Interviewer: How does a binder grip a small, exposed hydrophobic patch ringed by serines and charged side chains? That is the problem on the DED domain of CASP8 and FADD-like apoptosis regulator from Pongo abelii.

The target sequence is: DYRVLMAEIGEDLDKSDVSSLIFLMKDYMGRGKISKEKSFLDLVVELEKLNLVAPDQLDLLEKCLKNIHRIDLKTKIQK

The starting 81-residue minibinder is: SPSEREILRDKRKYEAKIEAILKEVEALPRITIREFRKIKAKLADVLEEVFNDPTLPDEVEEDLVDFLQKVFLLAIKKSQQ

This is the structural model for those sequences.
Amino acid sequence: DYRVLMAEIGEDLDKSDVSSLIFLMKDYMGRGKISKEKSFLDLVVELEKLNLVAPDQLDLLEKCLKNIHRIDLKTKIQK
Amino acid sequence: SPSEREILRDKRKYEAKIEAILKEVEALPRITIREFRKIKAKLADVLEEVFNDPTLPDEVEEDLVDFLQKVFLLAIKKSQQ
Repeated sequence: DYRVLMAEIGEDLDKSDVSSLIFLMKDYMGRGKISKEKSFLDLVVELEKLNLVAPDQLDLLEKCLKNIHRIDLKTKIQK
Repeated sequence: SPSEREILRDKRKYEAKIEAILKEVEALPRITIREFRKIKAKLADVLEEVFNDPTLPDEVEEDLVDFLQKVFLLAIKKSQQ
């Protein structure tokens, strides 16, 4: 399920992966303040609030995971 | 509240750390996945320090994160060549 998938991805990401996602998603969040959330799930919640991530809208996450060389996790979303 | 001198000193401390990583990235014409993992770990450590530093005004923190982001994007570009 969607929430389980997000939790599984979050468990597989290390601290540097999460920081990398913050760097990639900073521009998508616009000129808003940098979030101090430190977990992937916190980041997902913020992106959901901005209508950039949803159960049927995961292309941003896939692109970002590909860019940080986590193709394994991108493939997990595509399934 | 922290003085302007303390704020500037802290900003310069982080800028020096980020600049050192930038020079490391600039020195490599291409970045392997193994090298990329090391670079992103260094950037993550600095980001954590910046986020956890209570003396940084929001504007300074944002400038430092912008600098970190620029170095990160350069590393990404070189890792995809």

Designer: All structures and binding effects here are computed estimates awaiting experimental confirmation. The binder's second and third helices cover target F23, with salt bridges to target K15, D17 and K26 around it. Each round is compared with the parent sequence, the best binder so far.

Interviewer: Briefly, what do K to A at position 40, L to F at 68 and Q to T at 80 do?

Designer: They greatly impair predicted binding. A40 loses the salt bridge to target D17, and T80 the hydrogen bond to target N67. F68 still meets target F23, perhaps too bulkily, but the effects cannot be separated.

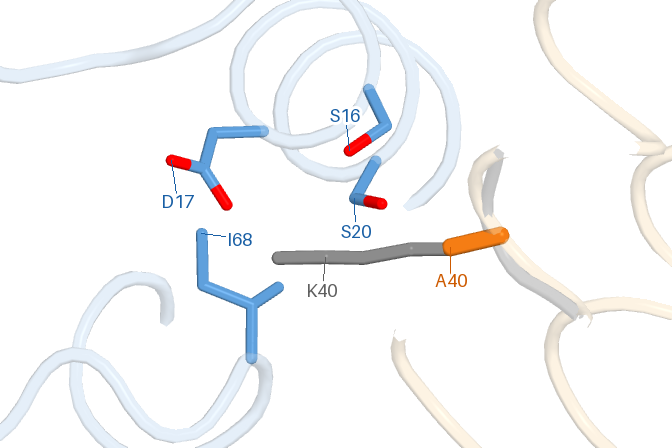
K to A at position 40 near target S16, D17 and S20, with the old side chain gray, the new orange and target residues blue. Here and below, any dashes link polar atoms that lie close in one sampled model; the text counts only contacts that most of the models share.

Interviewer: What do you predict for K to N at position 40, I to Y at 76 and S to L at 79?

Designer: Complex formation is predicted to be disfavoured. N40 trades target D17 for S20, Y76 trades target I68 for N67, and leucine lacks the hydroxyl that bonds to target H69. Binder F36 also loses its packing, suggesting that this end loosens.

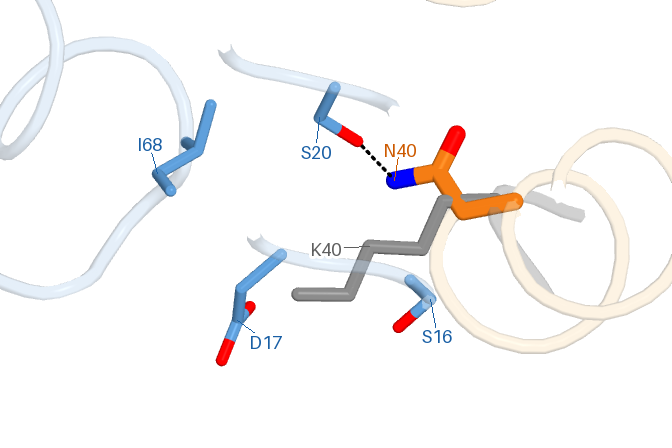
K to N at position 40, beside target D17 and S20.

Interviewer: Is affinity gained or lost with A to Q at position 44, L to Q at 47 and I to T at 76?

Designer: Predicted affinity falls. Both glutamines hydrogen-bond to target S19, but Q47 puts an amide against target F23, and T76 leaves target I68. The new bonds may not repay the lost hydrophobic cover.

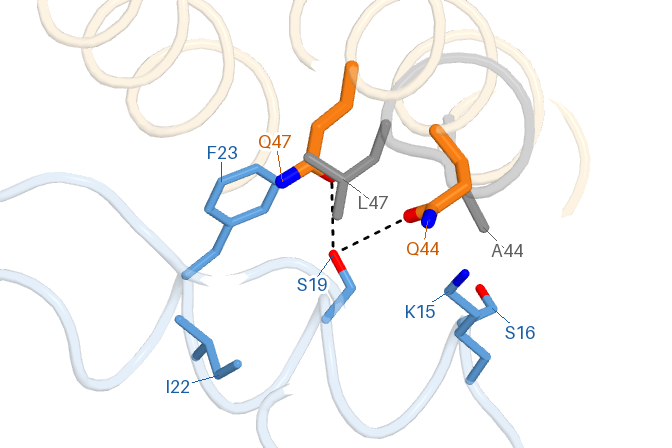
L to Q at position 47 and A to Q at 44, near target S16, S19 and F23.

Interviewer: I to L at position 76: stronger or weaker?

Designer: Neither; modelled binding is about equal. Leucine rests against target N67 instead of I68, so that particular contact seems dispensable. The parent sequence stays.

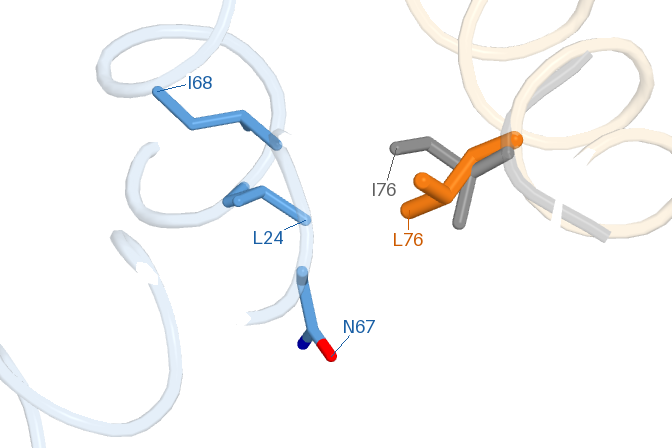
I to L at position 76, with target L24, N67 and I68.

Interviewer: Do N to E at position 52, L to F at 68 and Q to L at 80 make the binder less effective?

Designer: Yes, far less, by prediction. Hydrogen bonds to target K38 and N67 disappear. F68 again accompanies a large drop, which hints at crowding against target F23 without proving it.

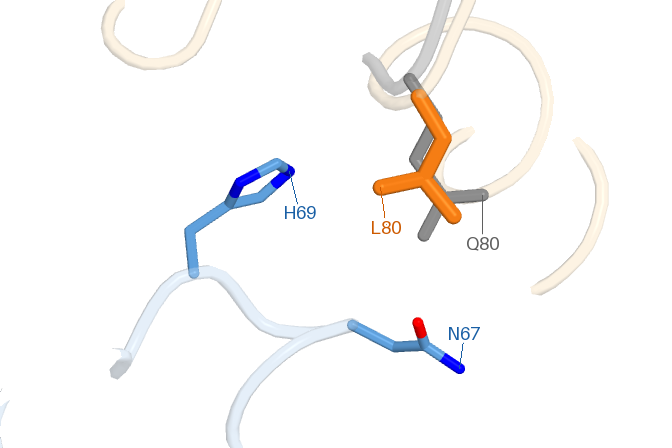
Q to L at position 80, beside target N67 and H69.

Interviewer: What about A to Y at position 44, D to Y at 66 and S to I at 79?

Designer: They sharply impair computed binding. Both tyrosines find packing partners, but salt bridges from binder D66 to target K26 and binder E48 to target K15 vanish, as does the hydrogen bond to target H69.

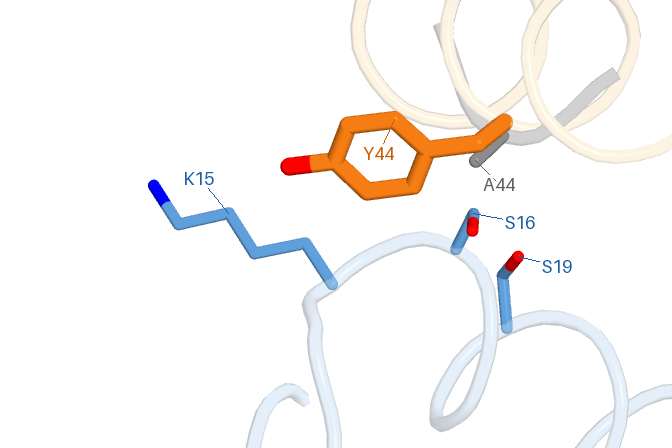
A to Y at position 44, with target K15, S16 and S19.

Interviewer: How does the complex respond to A to S at position 41, E to W at 61 and Q to N at 80?

Designer: It is predicted to form about as readily. S41 only grazes target S16, as alanine does, W61 reaches target I34, and N80 keeps an amide bonded to target N67, through that residue's backbone. None is carried forward.

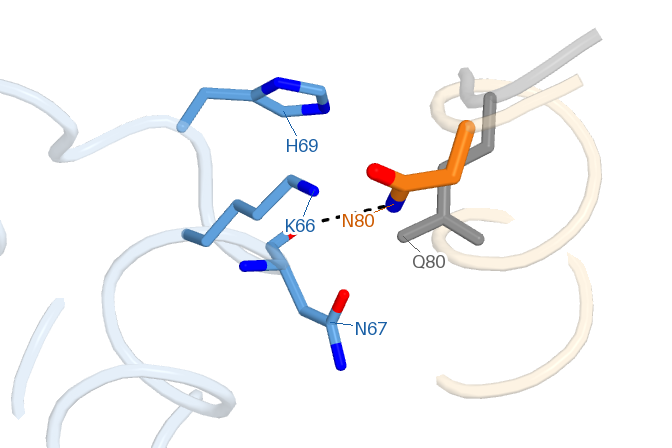
Q to N at position 80, near target K66, N67 and H69.

Interviewer: Does A to Y at position 44 alone gain or lose affinity?

Designer: It loses predicted affinity. The ring lies against target K15 and S16, while binder E48 loses its salt bridge and binder L47 leaves target F23. A small residue probably lets the helix sit closer.

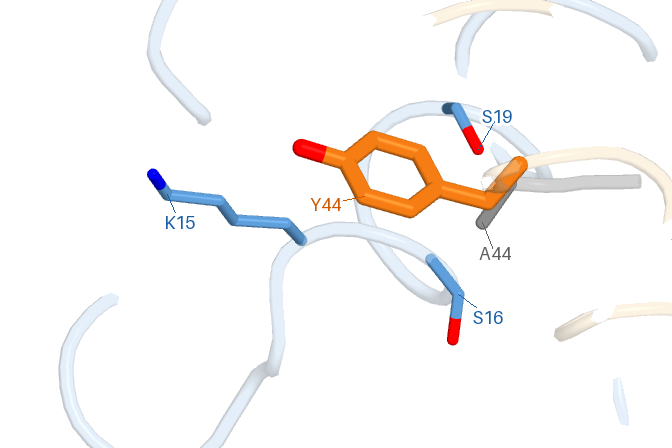
A to Y at position 44, facing target K15, S16 and S19.

Interviewer: Stronger or weaker with K to R at position 40?

Designer: Weaker, in the model. Arginine keeps the bridge to target D17 and adds hydrogen bonds to target S16 and I68, yet binder F36 and S79 lose packing on target I68 and H69 respectively. Its larger head may displace useful neighbours.

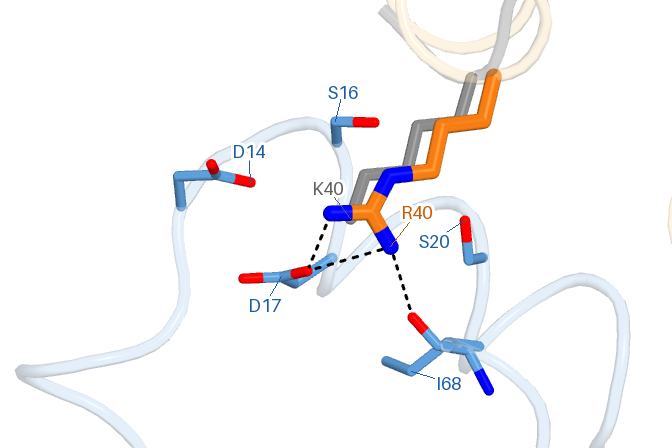
K to R at position 40, among target S16, D17 and I68.

Interviewer: Is the binder less effective with I to S at position 33, K to H at 40 and F to Q at 51?

Designer: Yes, predicted binding is far poorer. The original residues touch target H69, S16, D17 and I34. The variant cannot be placed reliably, so there are no new contacts to explain the loss.

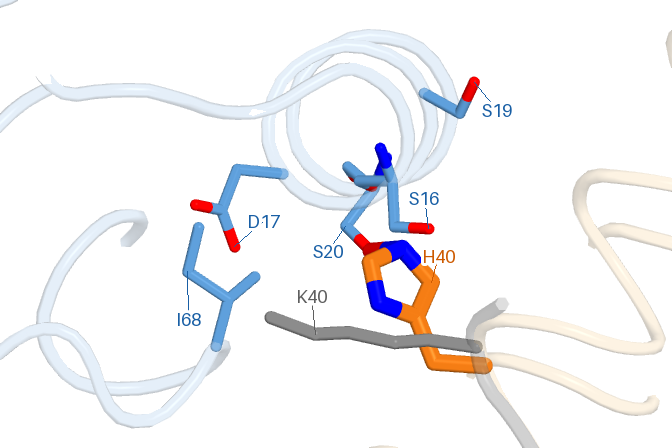
K to H at position 40, with target S16, D17 and S20.

Interviewer: And N to Y at position 52, Q to E at 69 and I to T at 76?

Designer: They impair expected binding. E69 gains a salt bridge to target K26, but cannot donate glutamine's hydrogen bond to the target F23 backbone and may repel target D27. Y52 switches from target K38 to E37, and T76 makes little contact.

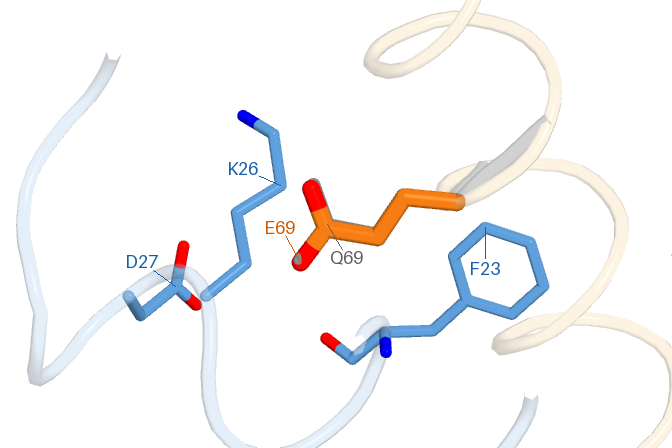
Q to E at position 69, near target F23, K26 and D27.

Interviewer: What is your forecast for D to Y at position 45 with Q to K at 69?

Designer: Complex formation is predicted to be less favourable. Y45 gives up the bridge to target K15. K69 pairs with target D27 but also loses the bond to the target F23 backbone, suggesting that neither charge replaces the amide.

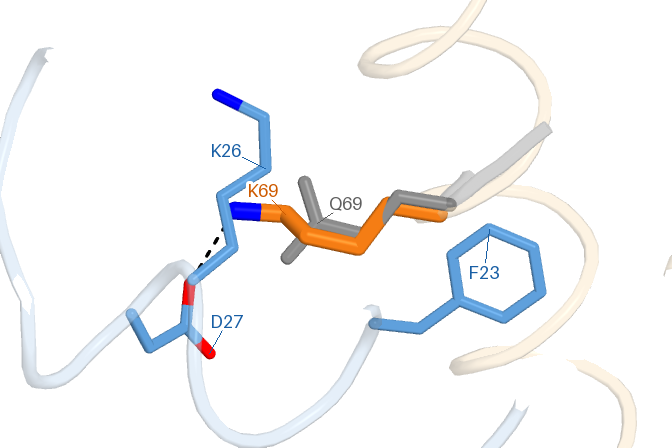
Q to K at position 69, near target F23, K26 and D27.

Interviewer: Does affinity rise or fall with F to D at position 51 and F to Q at 72?

Designer: Neither; computed affinity is roughly conserved. D51 loses target I34 and Q72 loses target L24, but Q72 still covers target F23 and hydrogen-bonds to target S20, which may compensate.

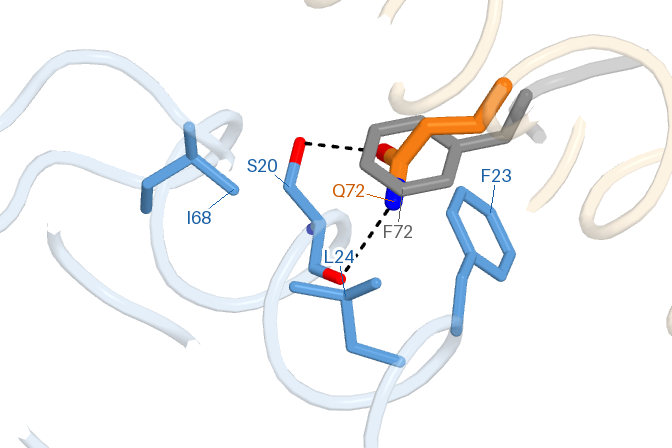
F to Q at position 72, with target S20, F23 and L24.

Interviewer: D to W at position 45 with N to E at 52: stronger or weaker?

Designer: About equal, by prediction. Their links to target K15 and K38 disappear, so both look expendable, perhaps because binder E48 still pairs with target K15. The parent sequence remains the starting one.

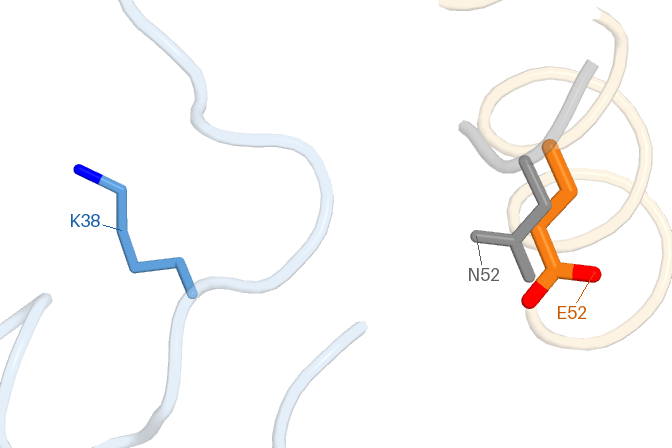
N to E at position 52, beside target K38.

Interviewer: Does I to A at position 18 render the binder less effective?

Designer: No, it is predicted to bind more effectively, and becomes the parent sequence. This first-helix position has no lasting target contact with either side chain, so contacts do not explain the gain.

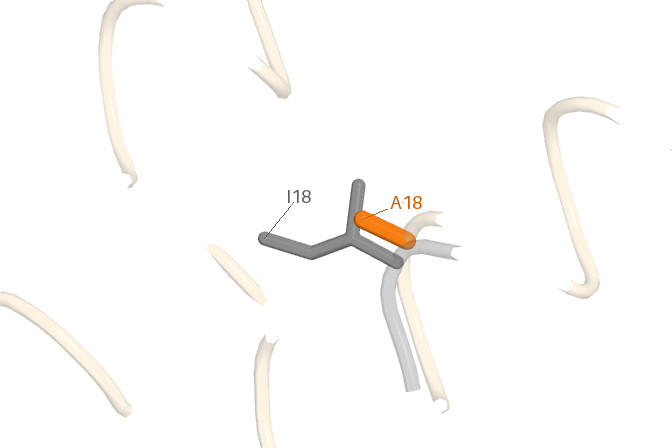
I to A at position 18, with no target residue close enough to draw.

Interviewer: What do K to Q at position 40 and F to W at 51 do to binding?

Designer: They improve it in the model, and both carry forward. Q40 exchanges the salt bridge for hydrogen bonds to target D17 and S20, suiting an amide that both donates and accepts. W51 adds target I22 and K38 to the K36 contact, and binder R37 bonds to the target backbone at I68 and H69. Either substitution could be responsible.

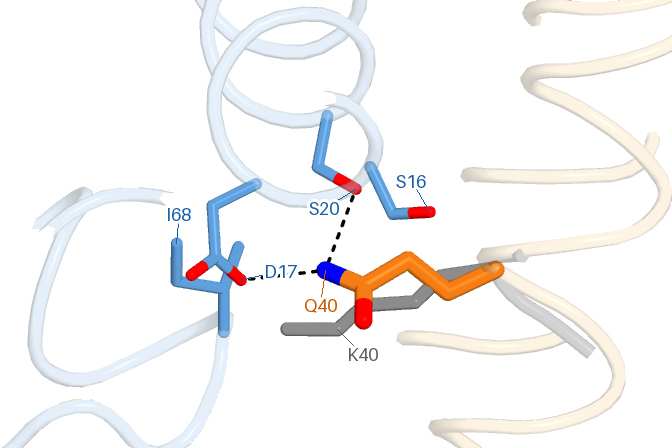
K to Q at position 40, among target S16, D17, S20 and I68.

Interviewer: What do you expect from W to F at position 51, E to K at 61 and I to V at 76?

Designer: Complex formation is predicted to be favoured, and all three are kept. F51 lies along the target loop from I34 to E37. K61 trades a bridge with target K36 for packing on target S35, while V76 keeps target N67 and releases I68. A better fit to the loop is plausible, though no substitution is isolated.

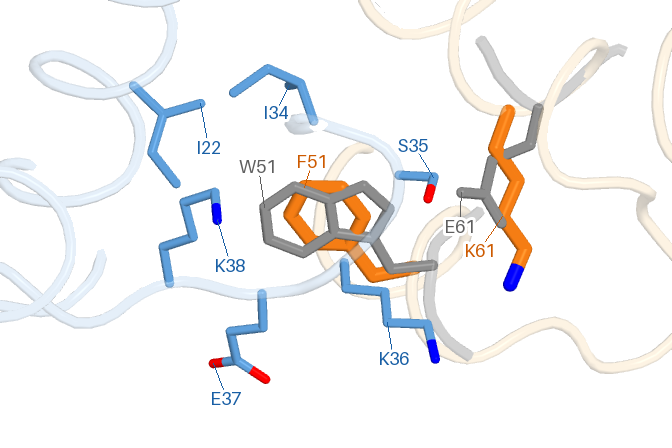
W to F at position 51 and E to K at 61, beside target I34, S35, K36 and E37.

Interviewer: Which design ranks highest overall?

Designer: That one, carrying A18, Q40, K61 and V76, with predicted binding far better than the start: SPSEREILRDKRKYEAKAEAILKEVEALPRITIREFRKIQAKLADVLEEVFNDPTLPDEVKEDLVDFLQKVFLLAVKKSQQ

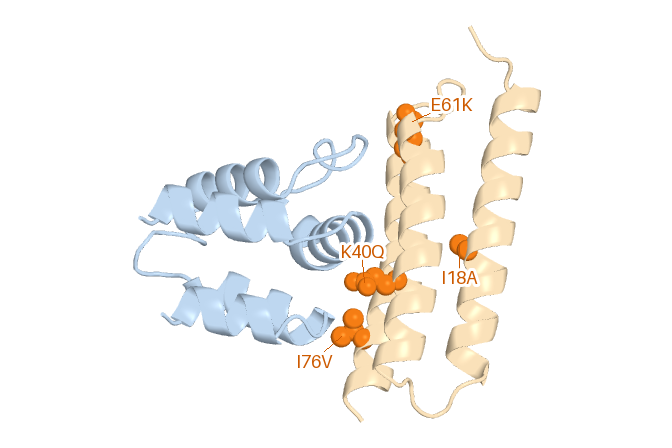
The final complex, with the target pale blue, the binder pale orange and side chains differing from the start as orange spheres.

Interviewer: So what does this target want from a binder?

Designer: The predictions favour leucines at binder positions 47 and 68 against target F23, with binder Q69 bonding to its backbone and F72 alongside, though glutamine can be tolerated at 72. Around that core, they favour a small residue at 44, glutamine at 40, and acids at 48 and 66 facing target K15 and K26. In the best design, binder F51 covers the loop around target I34, while binder I33, F36 and the S79 hydroxyl hold target H69. They disfavour tyrosine at 44 and arginine at 40. Less certainly, since these come only in combinations, they argue against phenylalanine at 68, either charge at 69 and hydrophobic residues at 79.